Interviewer: The target is an Imm33 domain-containing immunity protein from Actinomycetes. What surface does our antibody Fv cover?

Target: MTDEDWPLLRKRVFVSRRSHEQGLRPGYVYREHPDDDRDSGWRALVGDETDREVDDPTNVLLQDLGFLLGRWPELRPVLETDPLNGSWAWDQRTGRYSRLPAE

Starting design: VH: EVQLVESGGGLVKPGGSLRLSCAASGFTVGDYFMHWVRQAPGKGLEWVSSIGTSAIFIYYADSVKGRFTISRDNSGNSLFLQMNSLRVEDTAVYYCARLAWRLRRNRDGPPKDNWGQGTLVTVSS VL: QSVLTQTPSASGTPGQRVTISCSGSRSDDNIRRVYWFQQFPGAAPQLLIYRADERPSGVPARFSGSKSDTSASLAISGLRSEDEAHYYCAAYDHFLMRVVFGGGTKVTVL

Designer: A hydrophobic patch around Phe14, Pro57 and Val60, flanked by an acidic loop running from Glu32 to Asp39 and a largely helical stretch bearing Asp51 and Asp55. All structures and binding outcomes here are computed, not measured. Numbering is sequential along each chain; binder residues are marked heavy or light, and the rest are the target's.

Interviewer: What is the net effect of heavy L103S/light R33P?

Designer: Heavy Leu103, in CDR-H3, rests on Phe14 and Val60; light Arg33, in CDR-L1, touches Phe14 and pairs with Asp35. The prediction is a large loss, with no reliable pose. Giving up both hydrophobic cover and a salt bridge probably explains it.

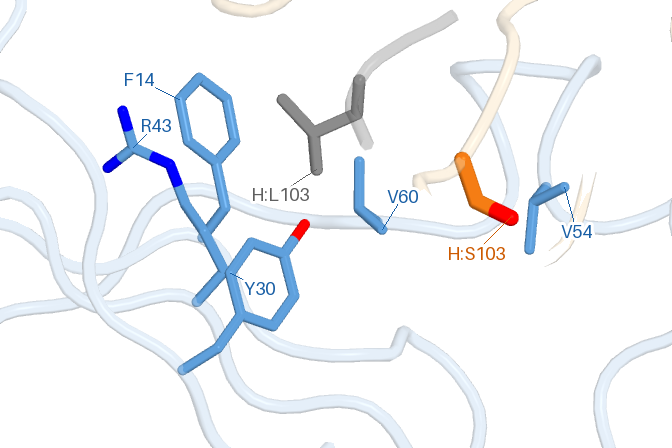
Heavy L103S laid onto the earlier pose near Phe14 and Val60, with the old side chain gray, the new orange and target residues blue. Throughout, dashed lines are the polar contacts of just the one model drawn; the discussion ignores those that don't recur across predictions.

Interviewer: How would heavy A100K/light Y92R change the interaction?

Designer: Heavy Ala100 sits against Asp55, and light Tyr92 against Pro57. Predicted binding weakens sharply, and the placement becomes uncertain. Lysine may not fit, and arginine may cover proline less well than a ring.

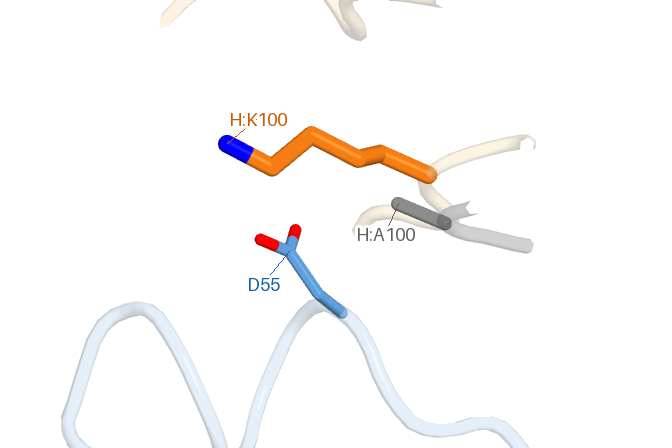
Heavy A100K beside Asp55.

Interviewer: Would you expect heavy A100D/light M97V to loosen the hold?

Designer: Besides that alanine, this replaces light Met97, which meets Thr58. Yes, the modelled hold loosens, leaving no trustworthy pose. Aspartate could repel Asp55, and valine has less reach.

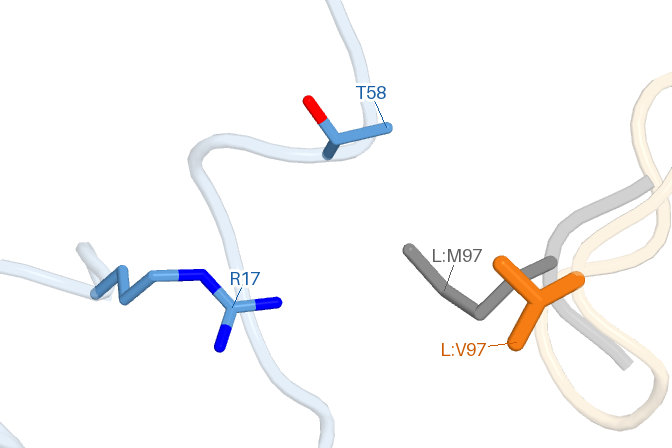
Light M97V near Arg17 and Thr58.

Interviewer: What is the net result of heavy L103Q/light N30Y?

Designer: The leucine covers Phe14 and Val60, while light Asn30 has no steady partner. A predicted loss, without a dependable pose. A polar side chain on that patch is again suspect, though the tyrosine may contribute.

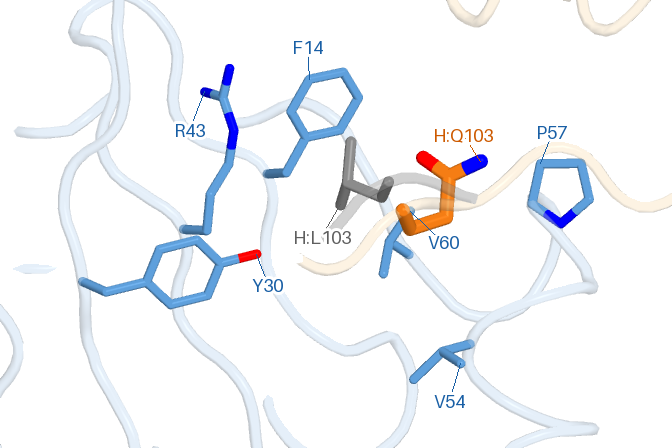
Heavy L103Q near Phe14, Pro57 and Val60.

Interviewer: What would heavy Y32S/F57Y do?

Designer: Heavy Tyr32 leans on Arg52, and heavy Phe57, in CDR-H2, on Arg17 and Thr58. Binding likely wouldn't change. The serine loses contact, while the new tyrosine keeps its packing and hydrogen-bonds to Glu21, so the two may cancel. The starting design remains the incumbent.

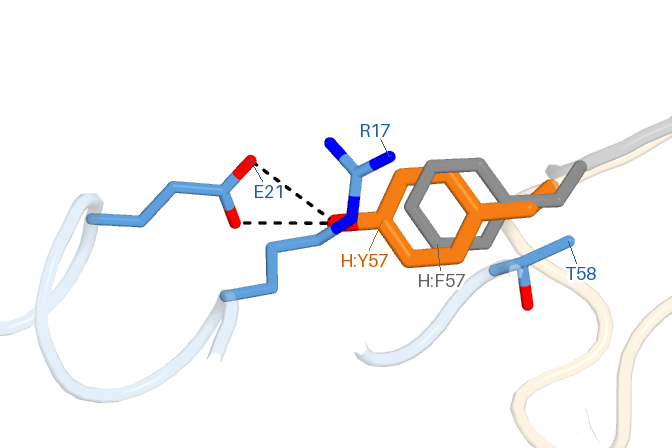
Heavy F57Y with Arg17, Glu21 and Thr58.

Interviewer: Should heavy W101E/light H94W loosen the grip?

Designer: Heavy Trp101 lies on Pro57 and makes a backbone hydrogen bond with Asp55; light His94, in CDR-L3, touches Phe14 and Pro57. Yes, severely in the prediction, and no clear pose emerges. Glutamate brings negative charge to an acidic neighborhood, and tryptophan may crowd the light-chain site.

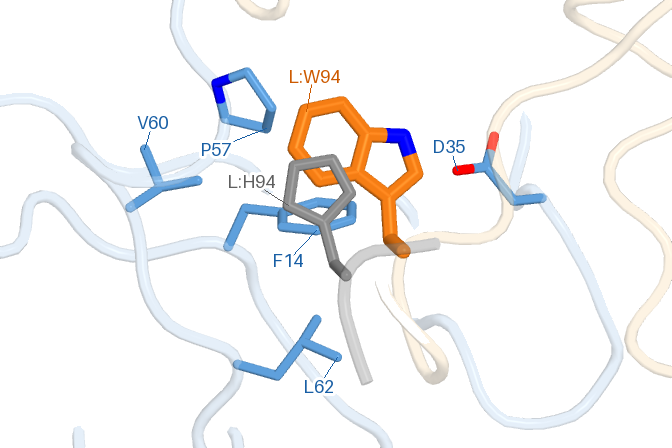
Light H94W among Phe14, Pro57, Val60 and Leu62.

Interviewer: What is the net effect of light D29N/R32Y?

Designer: In CDR-L1, light Asp29 has no steady contact, and light Arg32 grazes His33, Pro34 and Asp35. A predicted gain, making this mutant the incumbent. The asparagine only brushes Arg12 and Arg38, and the tyrosine Asp36, which explains little. Elsewhere, heavy Trp101 reaches Val60 and heavy Arg105 engages Glu32, so the benefit may be indirect.

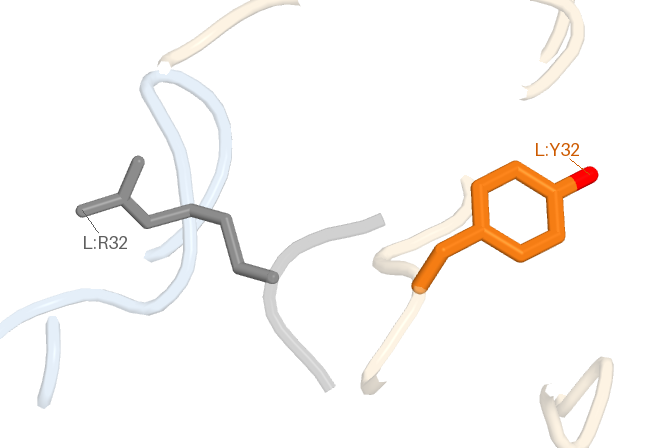
Light R32Y, with the old binder laid onto the new pose and no target residue close enough to draw.

Interviewer: How would heavy W101F/R105E alter things?

Designer: The tryptophan now spans Asp55, Asp56, Pro57 and Val60; the arginine binds Glu32's backbone and pairs with Asp35. Modelled binding is much weaker, with no settled pose. Charge reversal beside the acidic loop is a plausible cause, but the edits aren't separated.

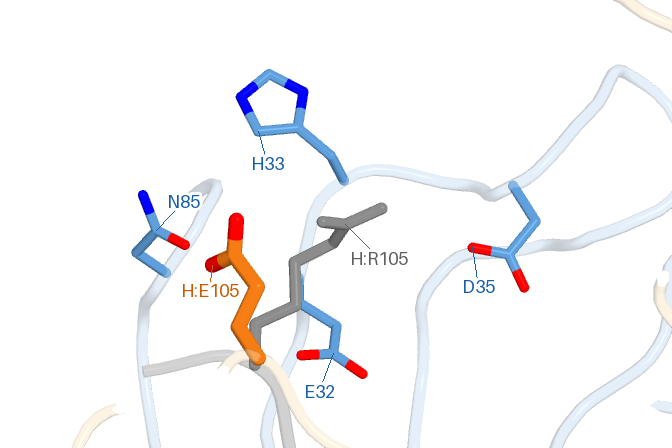
Heavy R105E near Glu32, His33 and Asp35.

Interviewer: Would you expect heavy R104L/light R51K to loosen the hold?

Designer: Heavy Arg104 lies against Tyr28 and Tyr30, hydrogen-bonding to the former; light Arg51, in CDR-L2, bridges Glu32 and Asp35. Yes, it is predicted to loosen. Leucine moves to Arg43, Leu45 and Val54, and lysine finds no lasting partner. Keeping the charge evidently doesn't preserve arginine's salt bridges here.

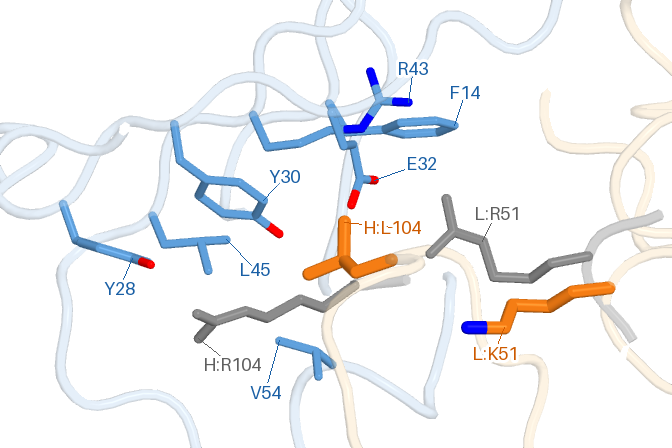
Heavy R104L/light R51K with Tyr28, Tyr30, Glu32 and Leu45.

Interviewer: What does light D28N/N29D amount to?

Designer: Light Asp28 pairs with Arg38, and light Asn29 skims Arg12 and Arg38. No net effect is predicted. The new asparagine makes a backbone hydrogen bond with Arg38 and the new aspartate pairs with Arg12, apparently trading one salt bridge for another.

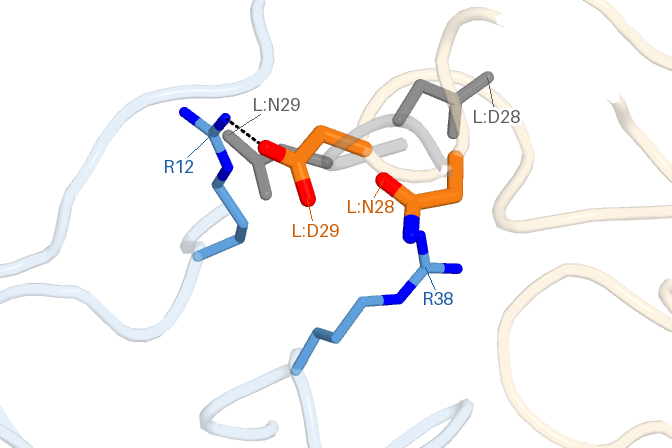
Light D28N/N29D beside Arg12 and Arg38.

Interviewer: How would heavy W101M/light H94I change the interaction?

Designer: Both old rings touch Pro57, with the histidine also on Phe14 and Leu62. Computed binding falls steeply, and the binder can't be placed reliably. Both replacements are hydrophobic, so flat ring shape may matter at one site or both.

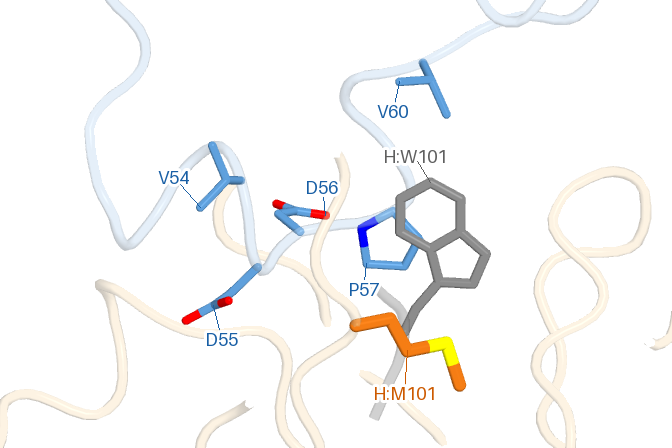
Heavy W101M near Asp55, Pro57 and Val60.

Interviewer: Should heavy R107L/K112R loosen it?

Designer: Heavy Arg107 pairs with Asp55, while heavy Lys112 has no regular partner. No, the predicted hold is about the same. Leucine lets go, but the new arginine takes over Asp55, suggesting that either position can supply the charge.

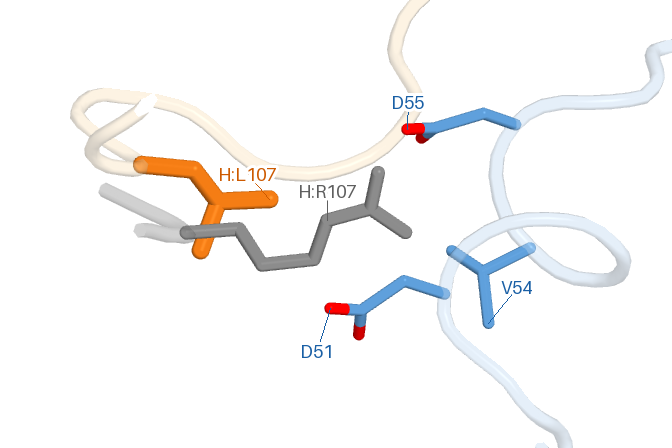
Heavy R107L near Asp51, Val54 and Asp55.

Interviewer: What is the net effect of heavy Y59M/L103D?

Designer: Heavy Tyr59 just reaches Thr58, and heavy Leu103 now covers Phe14 and Leu45. A predicted loss. Methionine keeps the faint contact, but aspartate leaves the patch, merely grazing Glu32, and the pose shifts. As with serine and glutamine, polarity seems ill suited here.

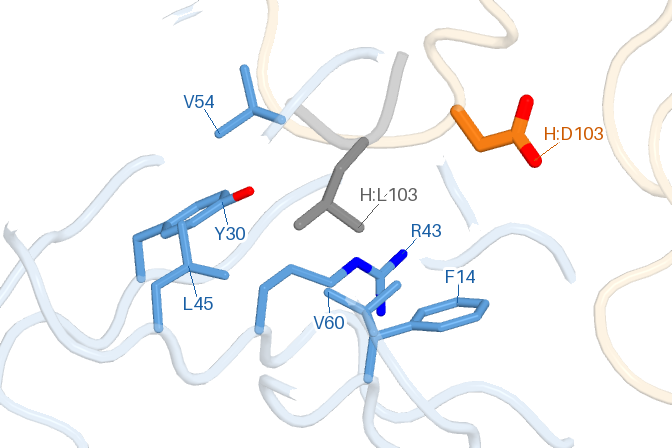
Heavy L103D near Phe14, Leu45 and Val60.

Interviewer: What would heavy R104D/R107P do?

Designer: These arginines hold Tyr28 and Tyr30, and Asp55, respectively. It would greatly weaken modelled binding, leaving no credible pose. CDR-H3 loses two positive charges and gains a negative one against an acidic surface, and proline may distort the loop.

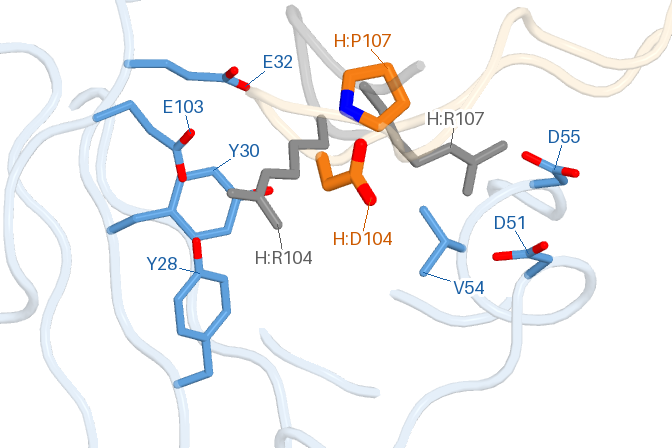
Heavy R104D/R107P with Tyr28, Tyr30 and Asp55.

Interviewer: Would you expect heavy N106R/light H94Y to loosen the hold?

Designer: Heavy Asn106 makes no steady contact; light His94 touches Phe14, Pro57 and Leu62. No, the prediction tightens, and this becomes the incumbent. Arginine settles on Tyr28, while tyrosine keeps histidine's partners and adds Val60, perhaps fitting the patch better than tryptophan or isoleucine. Heavy Arg102 also gains Asp51 and Val54, though heavy Arg105 leaves Glu32.

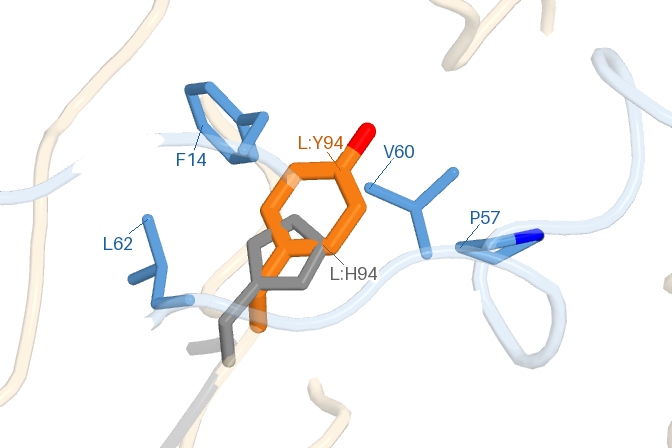
Light H94Y with Phe14, Pro57, Val60 and Leu62.

Interviewer: What is the net result of heavy F57Y/R106N?

Designer: The phenylalanine rests on Thr58, the arginine on Tyr28. No net change is predicted. Tyrosine hydrogen-bonds to Arg17 and Glu21, while asparagine loses contact. Either these offset each other, or light Tyr94 supplies most of the previous gain.

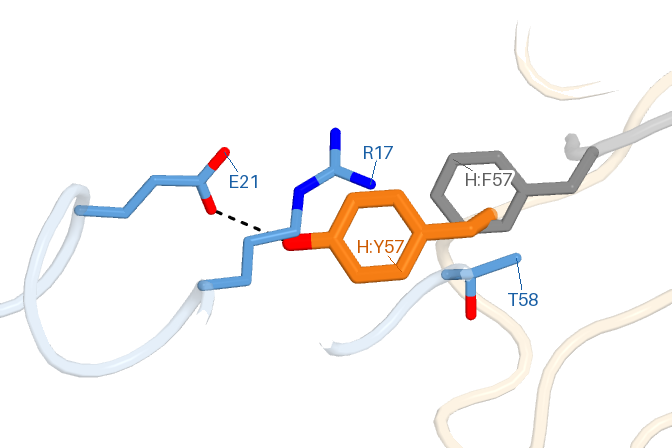
Heavy F57Y beside Arg17, Glu21 and Thr58.

Interviewer: How would heavy R105L/light R26T change the interaction?

Designer: Heavy Arg105 now lies along Glu49, Thr50, Asp51 and Val54, bonding to Glu49's backbone and pairing with Asp51. Light Arg26 pairs with Asp37. Predicted binding weakens greatly. Leucine retains only Val54 and threonine nothing steady, so losing salt bridges on both acidic flanks is the likely cost.

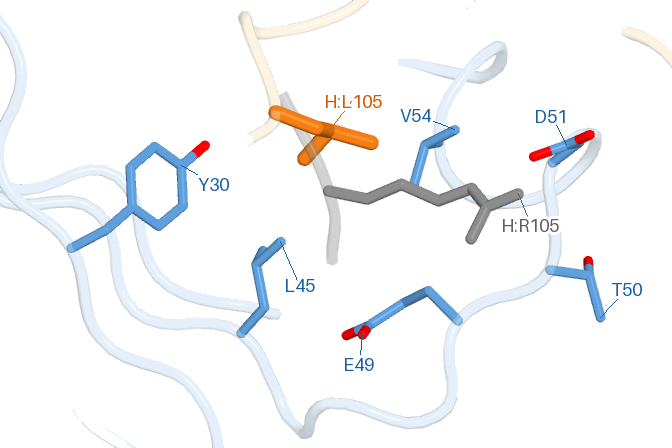
Heavy R105L near Glu49, Asp51 and Val54.

Interviewer: Should heavy F57L/W101F loosen the grip?

Designer: Heavy Phe57 sits on Thr58, and heavy Trp101 by now only skims Val54, Asp55 and Pro57. No, the modelled grip tightens, giving a new incumbent. Leucine brushes Thr58, the new phenylalanine brushes Val54 and Pro57, and light Ile31 gains Arg38. Those contacts hardly explain the gain. Since W101F is tolerated here, its earlier loss points toward heavy R105E, although the background differs.

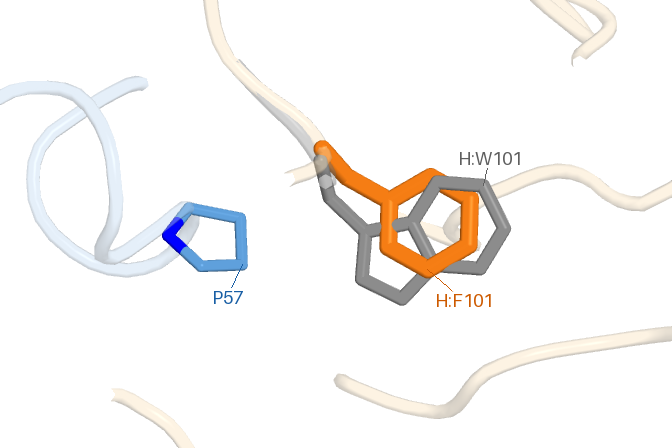
Heavy W101F beside Pro57.

Interviewer: Which design comes out best overall?

Designer: That mutant, carrying heavy F57L/W101F/N106R and light D29N/R32Y/H94Y. It is predicted to bind far better than the start, with a confidently modelled interface.

Final design: VH: EVQLVESGGGLVKPGGSLRLSCAASGFTVGDYFMHWVRQAPGKGLEWVSSIGTSAILIYYADSVKGRFTISRDNSGNSLFLQMNSLRVEDTAVYYCARLAFRLRRRRDGPPKDNWGQGTLVTVSS VL: QSVLTQTPSASGTPGQRVTISCSGSRSDNNIYRVYWFQQFPGAAPQLLIYRADERPSGVPARFSGSKSDTSASLAISGLRSEDEAHYYCAAYDYFLMRVVFGGGTKVTVL

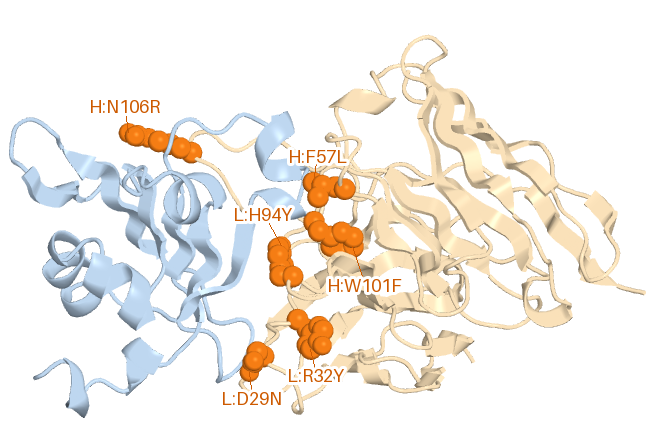
The final complex, target pale blue and binder pale orange, with side chains that differ from the start as orange spheres.

Interviewer: What does this target want from a binder?

Designer: The predictions favor a hydrophobic center with positive flanks, although paired edits leave individual credit uncertain. In the center, they favor leucine at heavy 103 over Phe14, Leu45 and Val60, tyrosine at light 94, and rings at heavy 33, heavy 101 and light 92 around Pro57.

On the flanks, heavy Arg102, Arg105 and Lys112 meet Asp51 or Asp55, heavy Arg104 lies by Tyr28 and Tyr30, and light Arg26, Arg33 and Lys67 face the acidic loop. Heavy 57 accepts several side chains. The predictions disfavor polar residues at heavy 103, charge at heavy 100, new acids in CDR-H3, and removing salt bridges that no neighbor can take over.